# Mutations in a minibinder against a Clostridiaceae HEAT repeat domain

A methionine near the C-terminus of the target lies among three hydrophobic side chains of the starting binder, a 70-residue miniprotein. The target is a HEAT repeat domain-containing protein from a Clostridiaceae bacterium, and the sequence used may represent only one domain. Every structure and binding outcome described here is computed rather than measured.

Target sequence: MFRITTEKIEKWKSKNNVDKILKAMNYKDSSIRLAAIKAAGTMKNEQLLNTLILFLRDDPDPTIRLNAAEALGKMGVARSQDHLAYVGENDTDEKVREKAMEATKEIIAKKMQTEE

Starting binder: MTDEEELEEIRKELRKNAFDEKHVKKQFKKAWKVLKKMGYSFETRLAVLVPIYLALMKHRRELRKERKKQ

The methionine is target M112. It shares a largely helical site with hydrophobic I108 and acidic D82, E89, E115 and E116, all faced by binder helices 2 and 3. Below, residues numbered 81 or higher belong to the target, and lower numbers to the binder. Each step mutates the parent, meaning the best design so far, and is compared with it.

## Step 1: W32→Y

Binder W32, in helix 2, rests against target M112 and hydrogen-bonds to E116. The effect of W32→Y on predicted target engagement is a large reduction. No reliable bound structure emerges, and the parent is kept. Tyrosine is also aromatic and can donate a hydrogen bond, but its smaller ring and differently placed donor may not serve both partners at once.

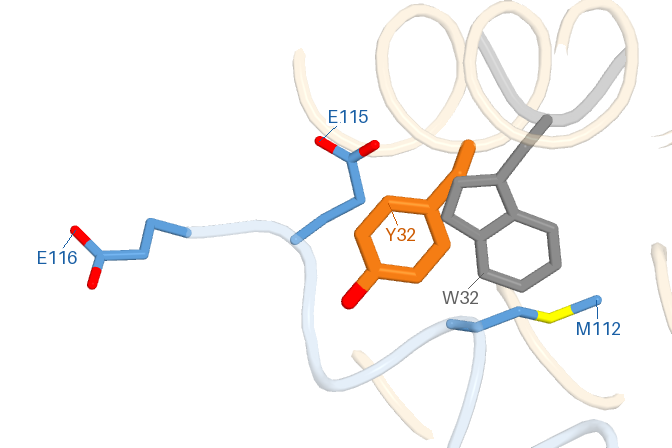
W32→Y near target M112, E115 and E116; in all close-ups the old side chain is gray, the new one orange and the target residues blue. Dashes in these pictures mark polar contacts in a single prediction; the text follows the consensus of the predictions, so the two can differ.

## Step 2: K29→E + W32→K

Both positions are in helix 2, where K29 touches target E115 and W32 meets M112 and E116. The pair pushes predicted binding downward and is discarded. The binder repositions, with K32 lying along M112 and hydrogen-bonding to its backbone, while E29 sits near the similarly charged E115. F28 and L46 gain M112, but F42 loses it. Charge repulsion and removal of the indole could both contribute.

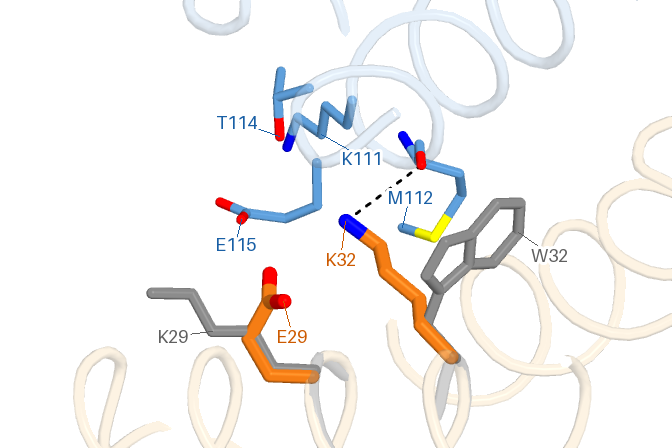
K29→E + W32→K near target K111, M112, T114 and E115, with the old binder superposed on the new pose.

## Step 3: F42→Q

F42, in helix 3, contacts target A109, M112, Q113 and E116. The predicted binding call for F42→Q is a loss, so the parent stands. Glutamine makes only a hydrogen bond to Q113, and V50 loses I108, although K29 gains a salt bridge with E115. One polar bond is probably a poor exchange for a ring that covers a broad patch.

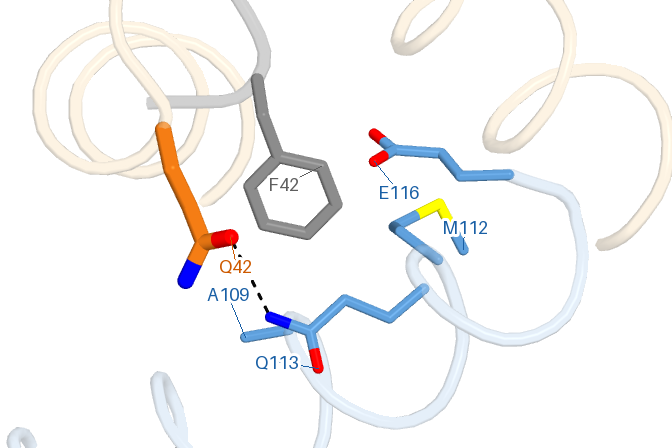
F42→Q with target A109, M112, Q113 and E116.

## Step 4: V50→P

V50 lies within helix 3, against target K105 and I108. Predicted engagement falls sharply with V50→P, which is not retained. The complex cannot be modelled with confidence. Proline lacks the backbone NH that a helix needs, and a second proline directly before binder P51 probably distorts the main binding helix.

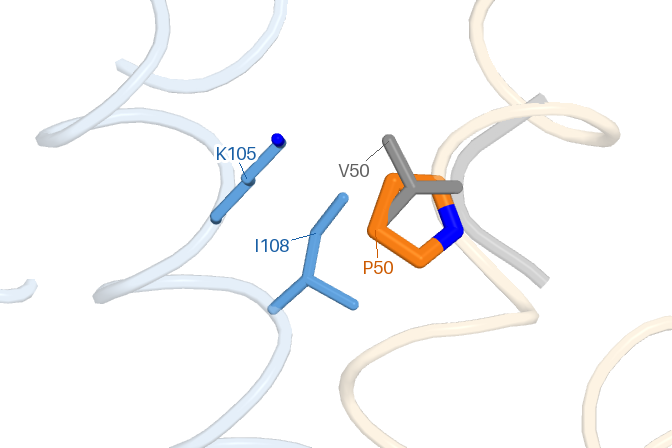
V50→P near target K105 and I108, with the variant superposed on the parent's pose.

## Step 5: L46→N

L46, one turn earlier in helix 3, contacts target I108 and A109. L46→N drives predicted binding far downward and is dropped. No dependable pose remains to inspect. These two nonpolar target side chains offer an amide no hydrogen-bond partner, which likely makes asparagine costly to bury.

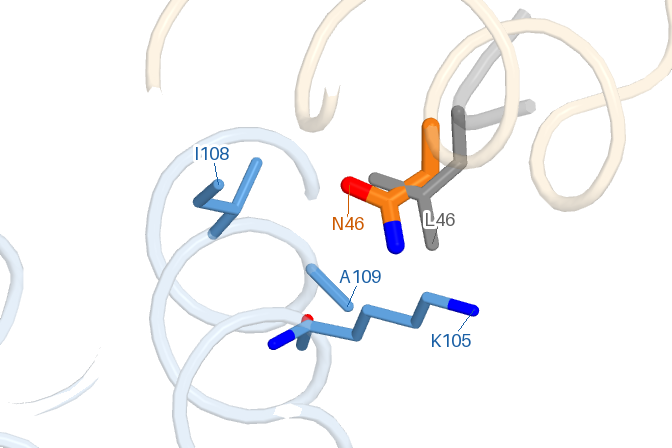
L46→N near target K105, I108 and A109, with the variant superposed on the parent's pose.

## Step 6: F42→Q + Y53→E

F42 covers the patch around target M112. Further along helix 3, Y53 touches Q81, A85, T104 and I108, and hydrogen-bonds to D82 and the Q81 backbone. The pair is a predicted loss, and the parent remains.

In an altered pose, Q42 touches only Q113. E53 hydrogen-bonds to Q81, contacts I108 and forms a salt bridge with K111, while R60 loses its bridge to D82. The new polar contacts apparently cannot replace two aromatic rings, but F42→Q is already unfavorable alone, so the share due to Y53→E is unclear.

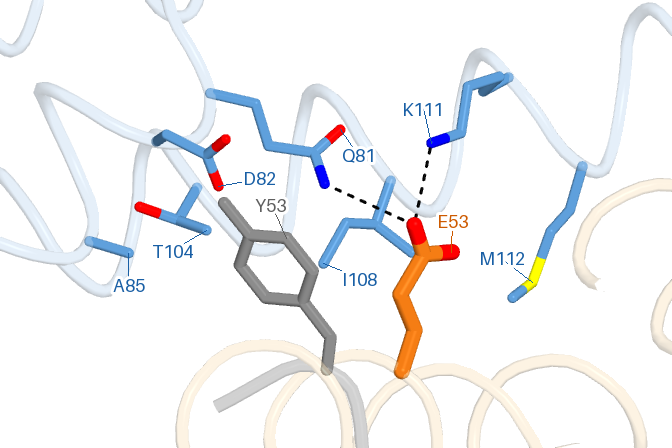
Y53→E with target Q81, D82, A85, T104, I108, K111 and M112.

## Step 7: K29→E + Y53→F

K29 lies against target E115, and the Y53 hydroxyl reaches toward Q81 and D82. Modelled engagement is greatly reduced, and neither mutation is kept. The binder settles differently, and F53 retains only I108. E29 pairs with K111 but remains near E115, and L46, L49 and V50 each lose a contact. The hydroxyl may help hold helix 3 in register, although its removal cannot be separated from the charge reversal.

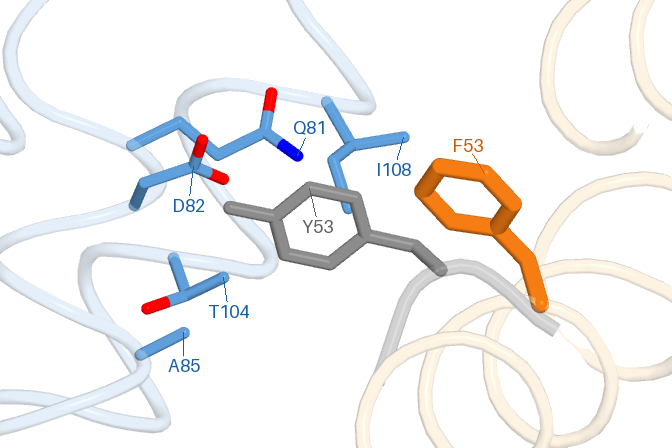
Y53→F with target Q81, D82, A85, T104 and I108.

## Step 8: W32→D + K36→R

W32 contacts target M112 and E116, and K36, a turn further along helix 2, forms a salt bridge with E116. Together the mutations push predicted binding steeply down, leaving the parent in place. No credible complex is obtained. Arginine preserves the positive charge, so the likelier cause is aspartate, which removes the ring and brings an acid toward E116. Neither mutation is tested alone.

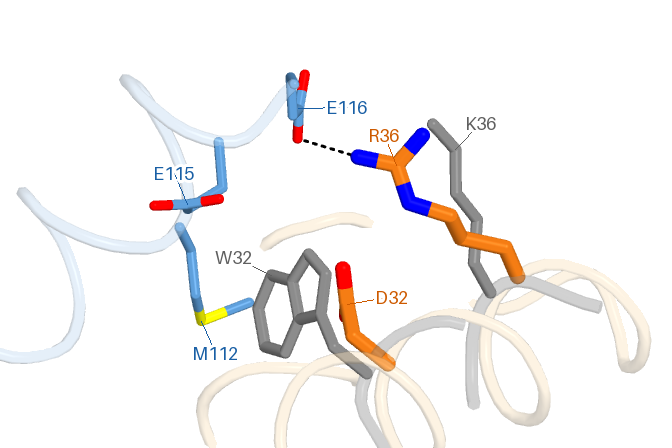
W32→D + K36→R near target M112, E115 and E116.

## Step 9: R45→Y

R45, in helix 3, also forms a salt bridge with target E116. The computed call for R45→Y is a large loss, and the mutation is rejected. The binder's placement becomes uncertain. E116 is the last residue of the target sequence and lies in a loop, where a long, positive side chain plausibly holds it better than a neutral ring.

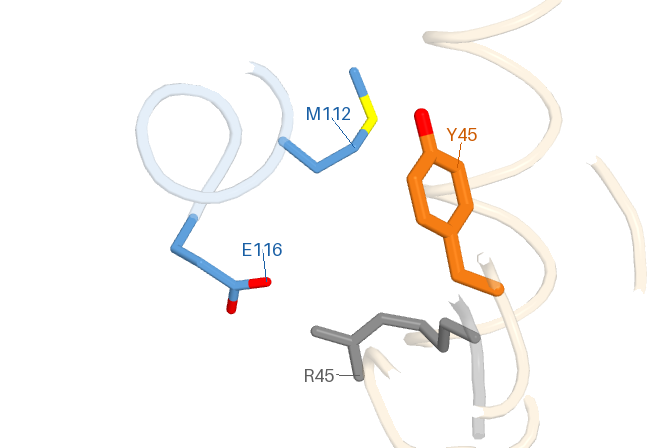
R45→Y near target M112 and E116, with the variant superposed on the parent's pose.

## Step 10: L49→V + L54→E

These helix 3 leucines contact target M112 and M101, respectively. Predicted engagement is reduced relative to the parent, which is retained. V49 only grazes I108, E54 has no persistent partner, and R61 loses Y86. Valine seems too short to reach M112, and glutamate is poorly suited to a methionine surface, so either could account for the decline.

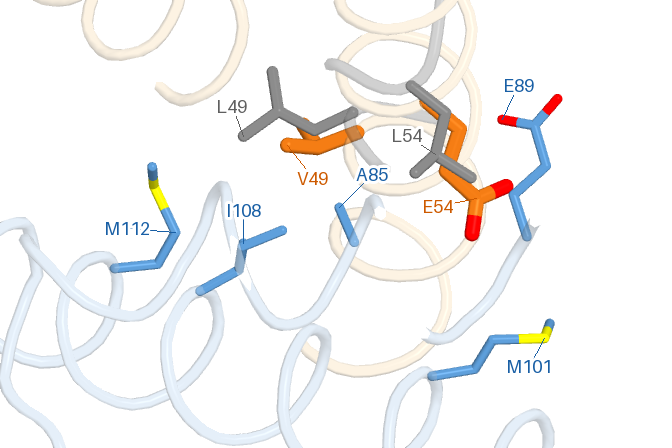
L49→V + L54→E with target A85, E89, M101, I108 and M112.

## Step 11: F42→V + L54→A

F42 spans target A109, M112, Q113 and E116, while L54 reaches M101. The pair moves predicted binding strongly downward and is set aside. The model finds no trustworthy arrangement. Both replacements are nonpolar but smaller, suggesting that hydrophobic character without sufficient volume does not hold this interface together.

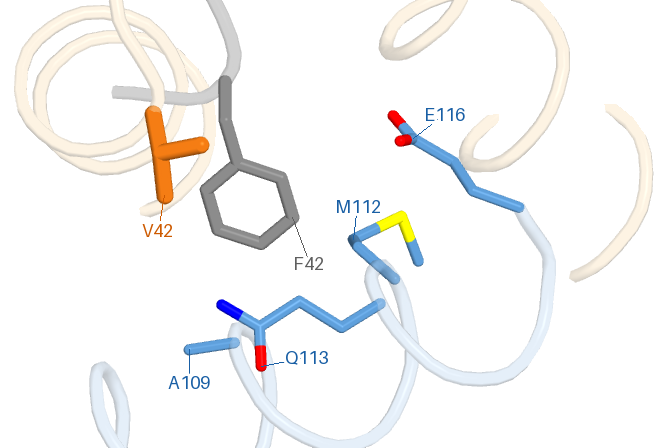
F42→V with target A109, M112, Q113 and E116.

## Step 12: L46→E + R61→E

L46 sits against target I108 and A109. R61, late in helix 3, touches Y86 and forms a salt bridge with E89. The prediction is a large loss, and the parent is unchanged. No well-defined pose results. One glutamate would face a nonpolar patch and the other an acid, so both are plausible liabilities.

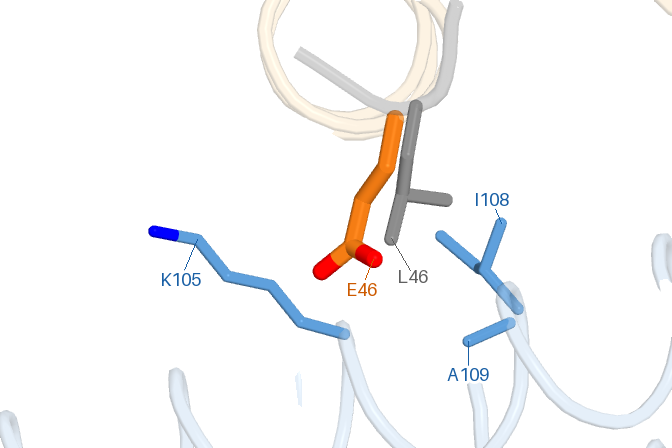
L46→E near target K105, I108 and A109, with the variant superposed on the parent's pose.

## Step 13: K29→N + V50→Q

K29 contacts target E115, and V50 contacts K105 and I108. Computed engagement is much reduced, so the pair is not carried forward. The bound geometry is unresolved. Asparagine removes a positive charge near E115 and glutamine puts a longer, polar side chain beside I108, but their individual costs are unknown.

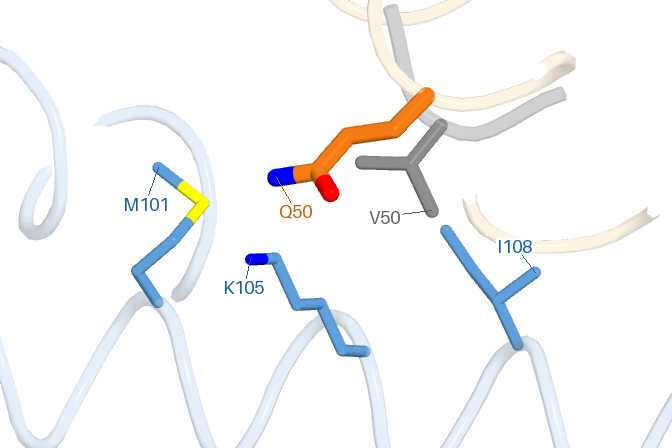
V50→Q near target M101, K105 and I108, with the variant superposed on the parent's pose.

## Step 14: W32→M

W32 provides a ring for target M112 and a hydrogen bond for E116. W32→M sends predicted binding far downward and is discarded. Again there is no reliable complex. Methionine is hydrophobic but has neither a flat face nor a side-chain donor. With the tyrosine, lysine and aspartate variants, this suggests that the indole's particular shape and chemistry matter.

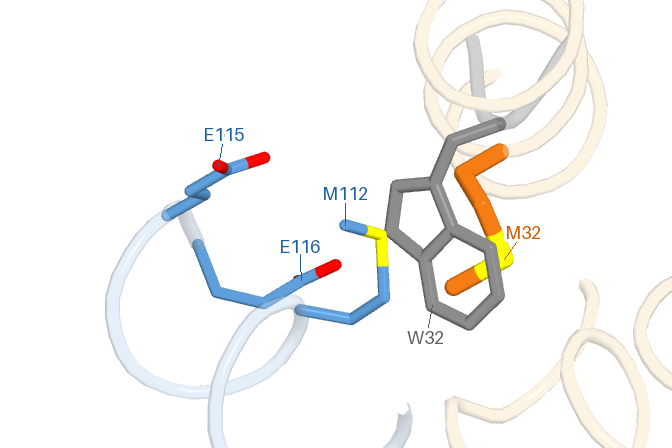
W32→M near target M112, E115 and E116.

## Step 15: R45→L

The target contact of R45 is its salt bridge with E116. The predicted call for R45→L is a large loss, and arginine stays. The binder cannot be placed with confidence. Leucine suits a helix but, like tyrosine, is uncharged, so the missing ion pair is a reasonable explanation for both results.

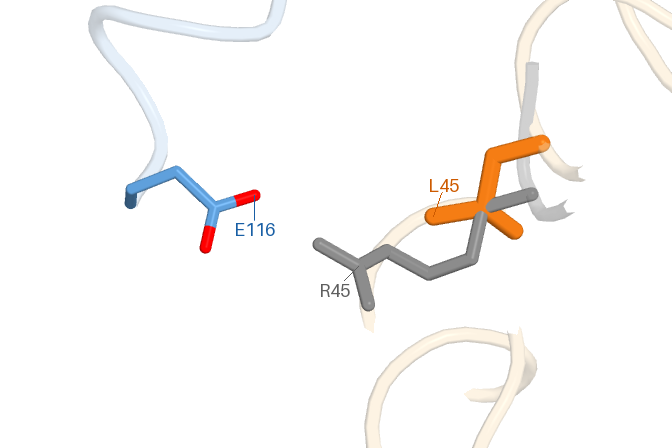
R45→L near target E116, with the variant superposed on the parent's pose.

## Step 16: F42→Y

The F42 ring lies among target A109, M112, Q113 and E116. F42→Y greatly reduces predicted engagement and is not adopted. No convincing pose is found. The added hydroxyl may crowd the site or be buried without a partner, whereas flexible glutamine could adjust. The parent's contacts alone do not explain so large an effect.

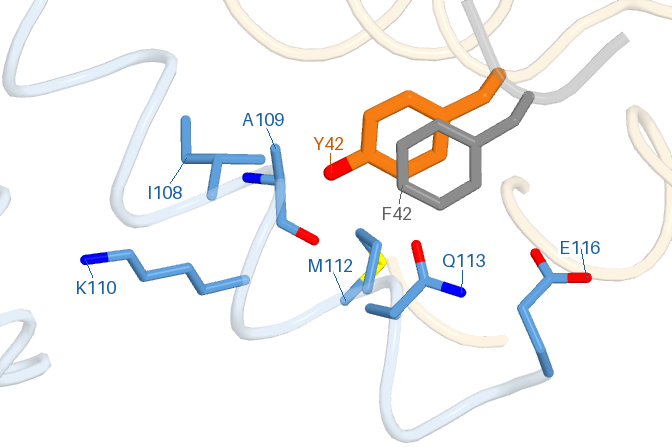
F42→Y near target I108, A109, K110, M112, Q113 and E116, with the variant superposed on the parent's pose.

## Step 17: T44→E + K58→R

Neither T44 nor K58, both in helix 3, makes a consistent target contact. The pair pushes predicted binding upward, and this design becomes the parent.

R58 lies against target E89 and forms a salt bridge with it, while E44 stays clear of the target. K29 gains a bridge to E115, and R60 loses its bridge to D82. Arginine's broad guanidinium group probably reaches E89 more readily than lysine does. Glutamate might also stabilize the helix, however, so neither mutation can take sole credit.

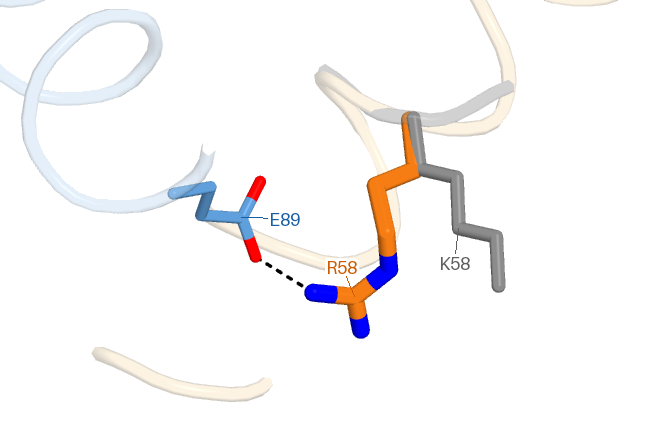
K58→R with target E89.

## Step 18: M57→V

In the new parent, M57 of helix 3 touches target D82. The predicted binding call for M57→V is a gain, and the mutation is kept. V57 contacts both D82 and A85, L54 also reaches A85, and R60 recovers its salt bridge with D82. The compact side chain probably lets this part of helix 3 seat more closely against the target.

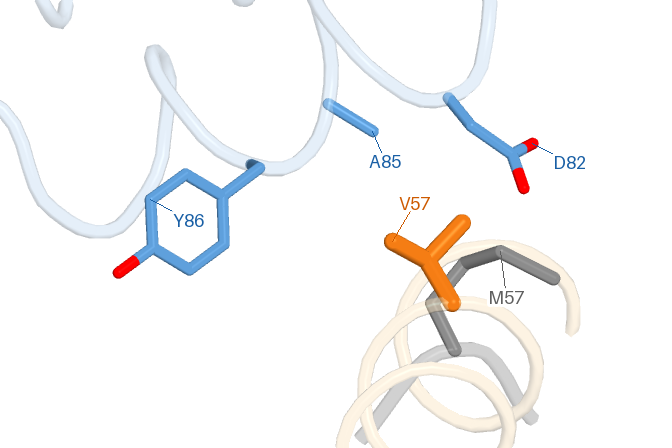
M57→V with target D82, A85 and Y86.

## Final design

The best design carries T44→E + M57→V + K58→R. Its predicted binding is far better than that of the starting binder, and its interface is modelled with confidence.

Final binder: MTDEEELEEIRKELRKNAFDEKHVKKQFKKAWKVLKKMGYSFEERLAVLVPIYLALVRHRRELRKERKKQ

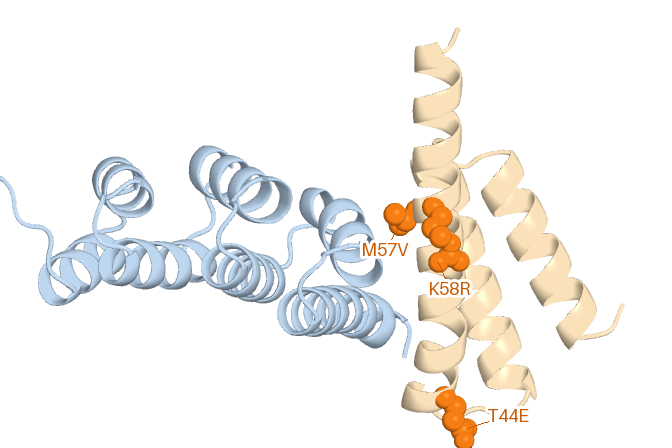
The final complex, with the target pale blue, the binder pale orange and side chains that differ from the start as orange spheres.

## What the predictions favor at this site

Around target I108, A109 and M112, the predictions favor large hydrophobic side chains of specific shape: binder W32, F42, L46 and L49. Even replacing W32 or F42 with tyrosine is strongly disfavored. Y53 links I108 to Q81 and D82 through its ring and hydroxyl, and L54 covers M101. The evidence for L49, Y53 and L54 comes only from paired mutations.

The target's acids are best matched by positive charge: K29 for E115, K36 and R45 for E116, R58 for E89, and R60 for D82. Of these, only R45 is tested in isolation. Near A85, compact valine at position 57 is preferred to methionine.

The predictions argue against shrinking the hydrophobic residues around M112, adding polar groups at position 46, placing acids opposite the target's acids, and removing the charge at 45. Position 50 is best left as valine, even though it has no steady contact in the final model, and proline there is especially to be avoided.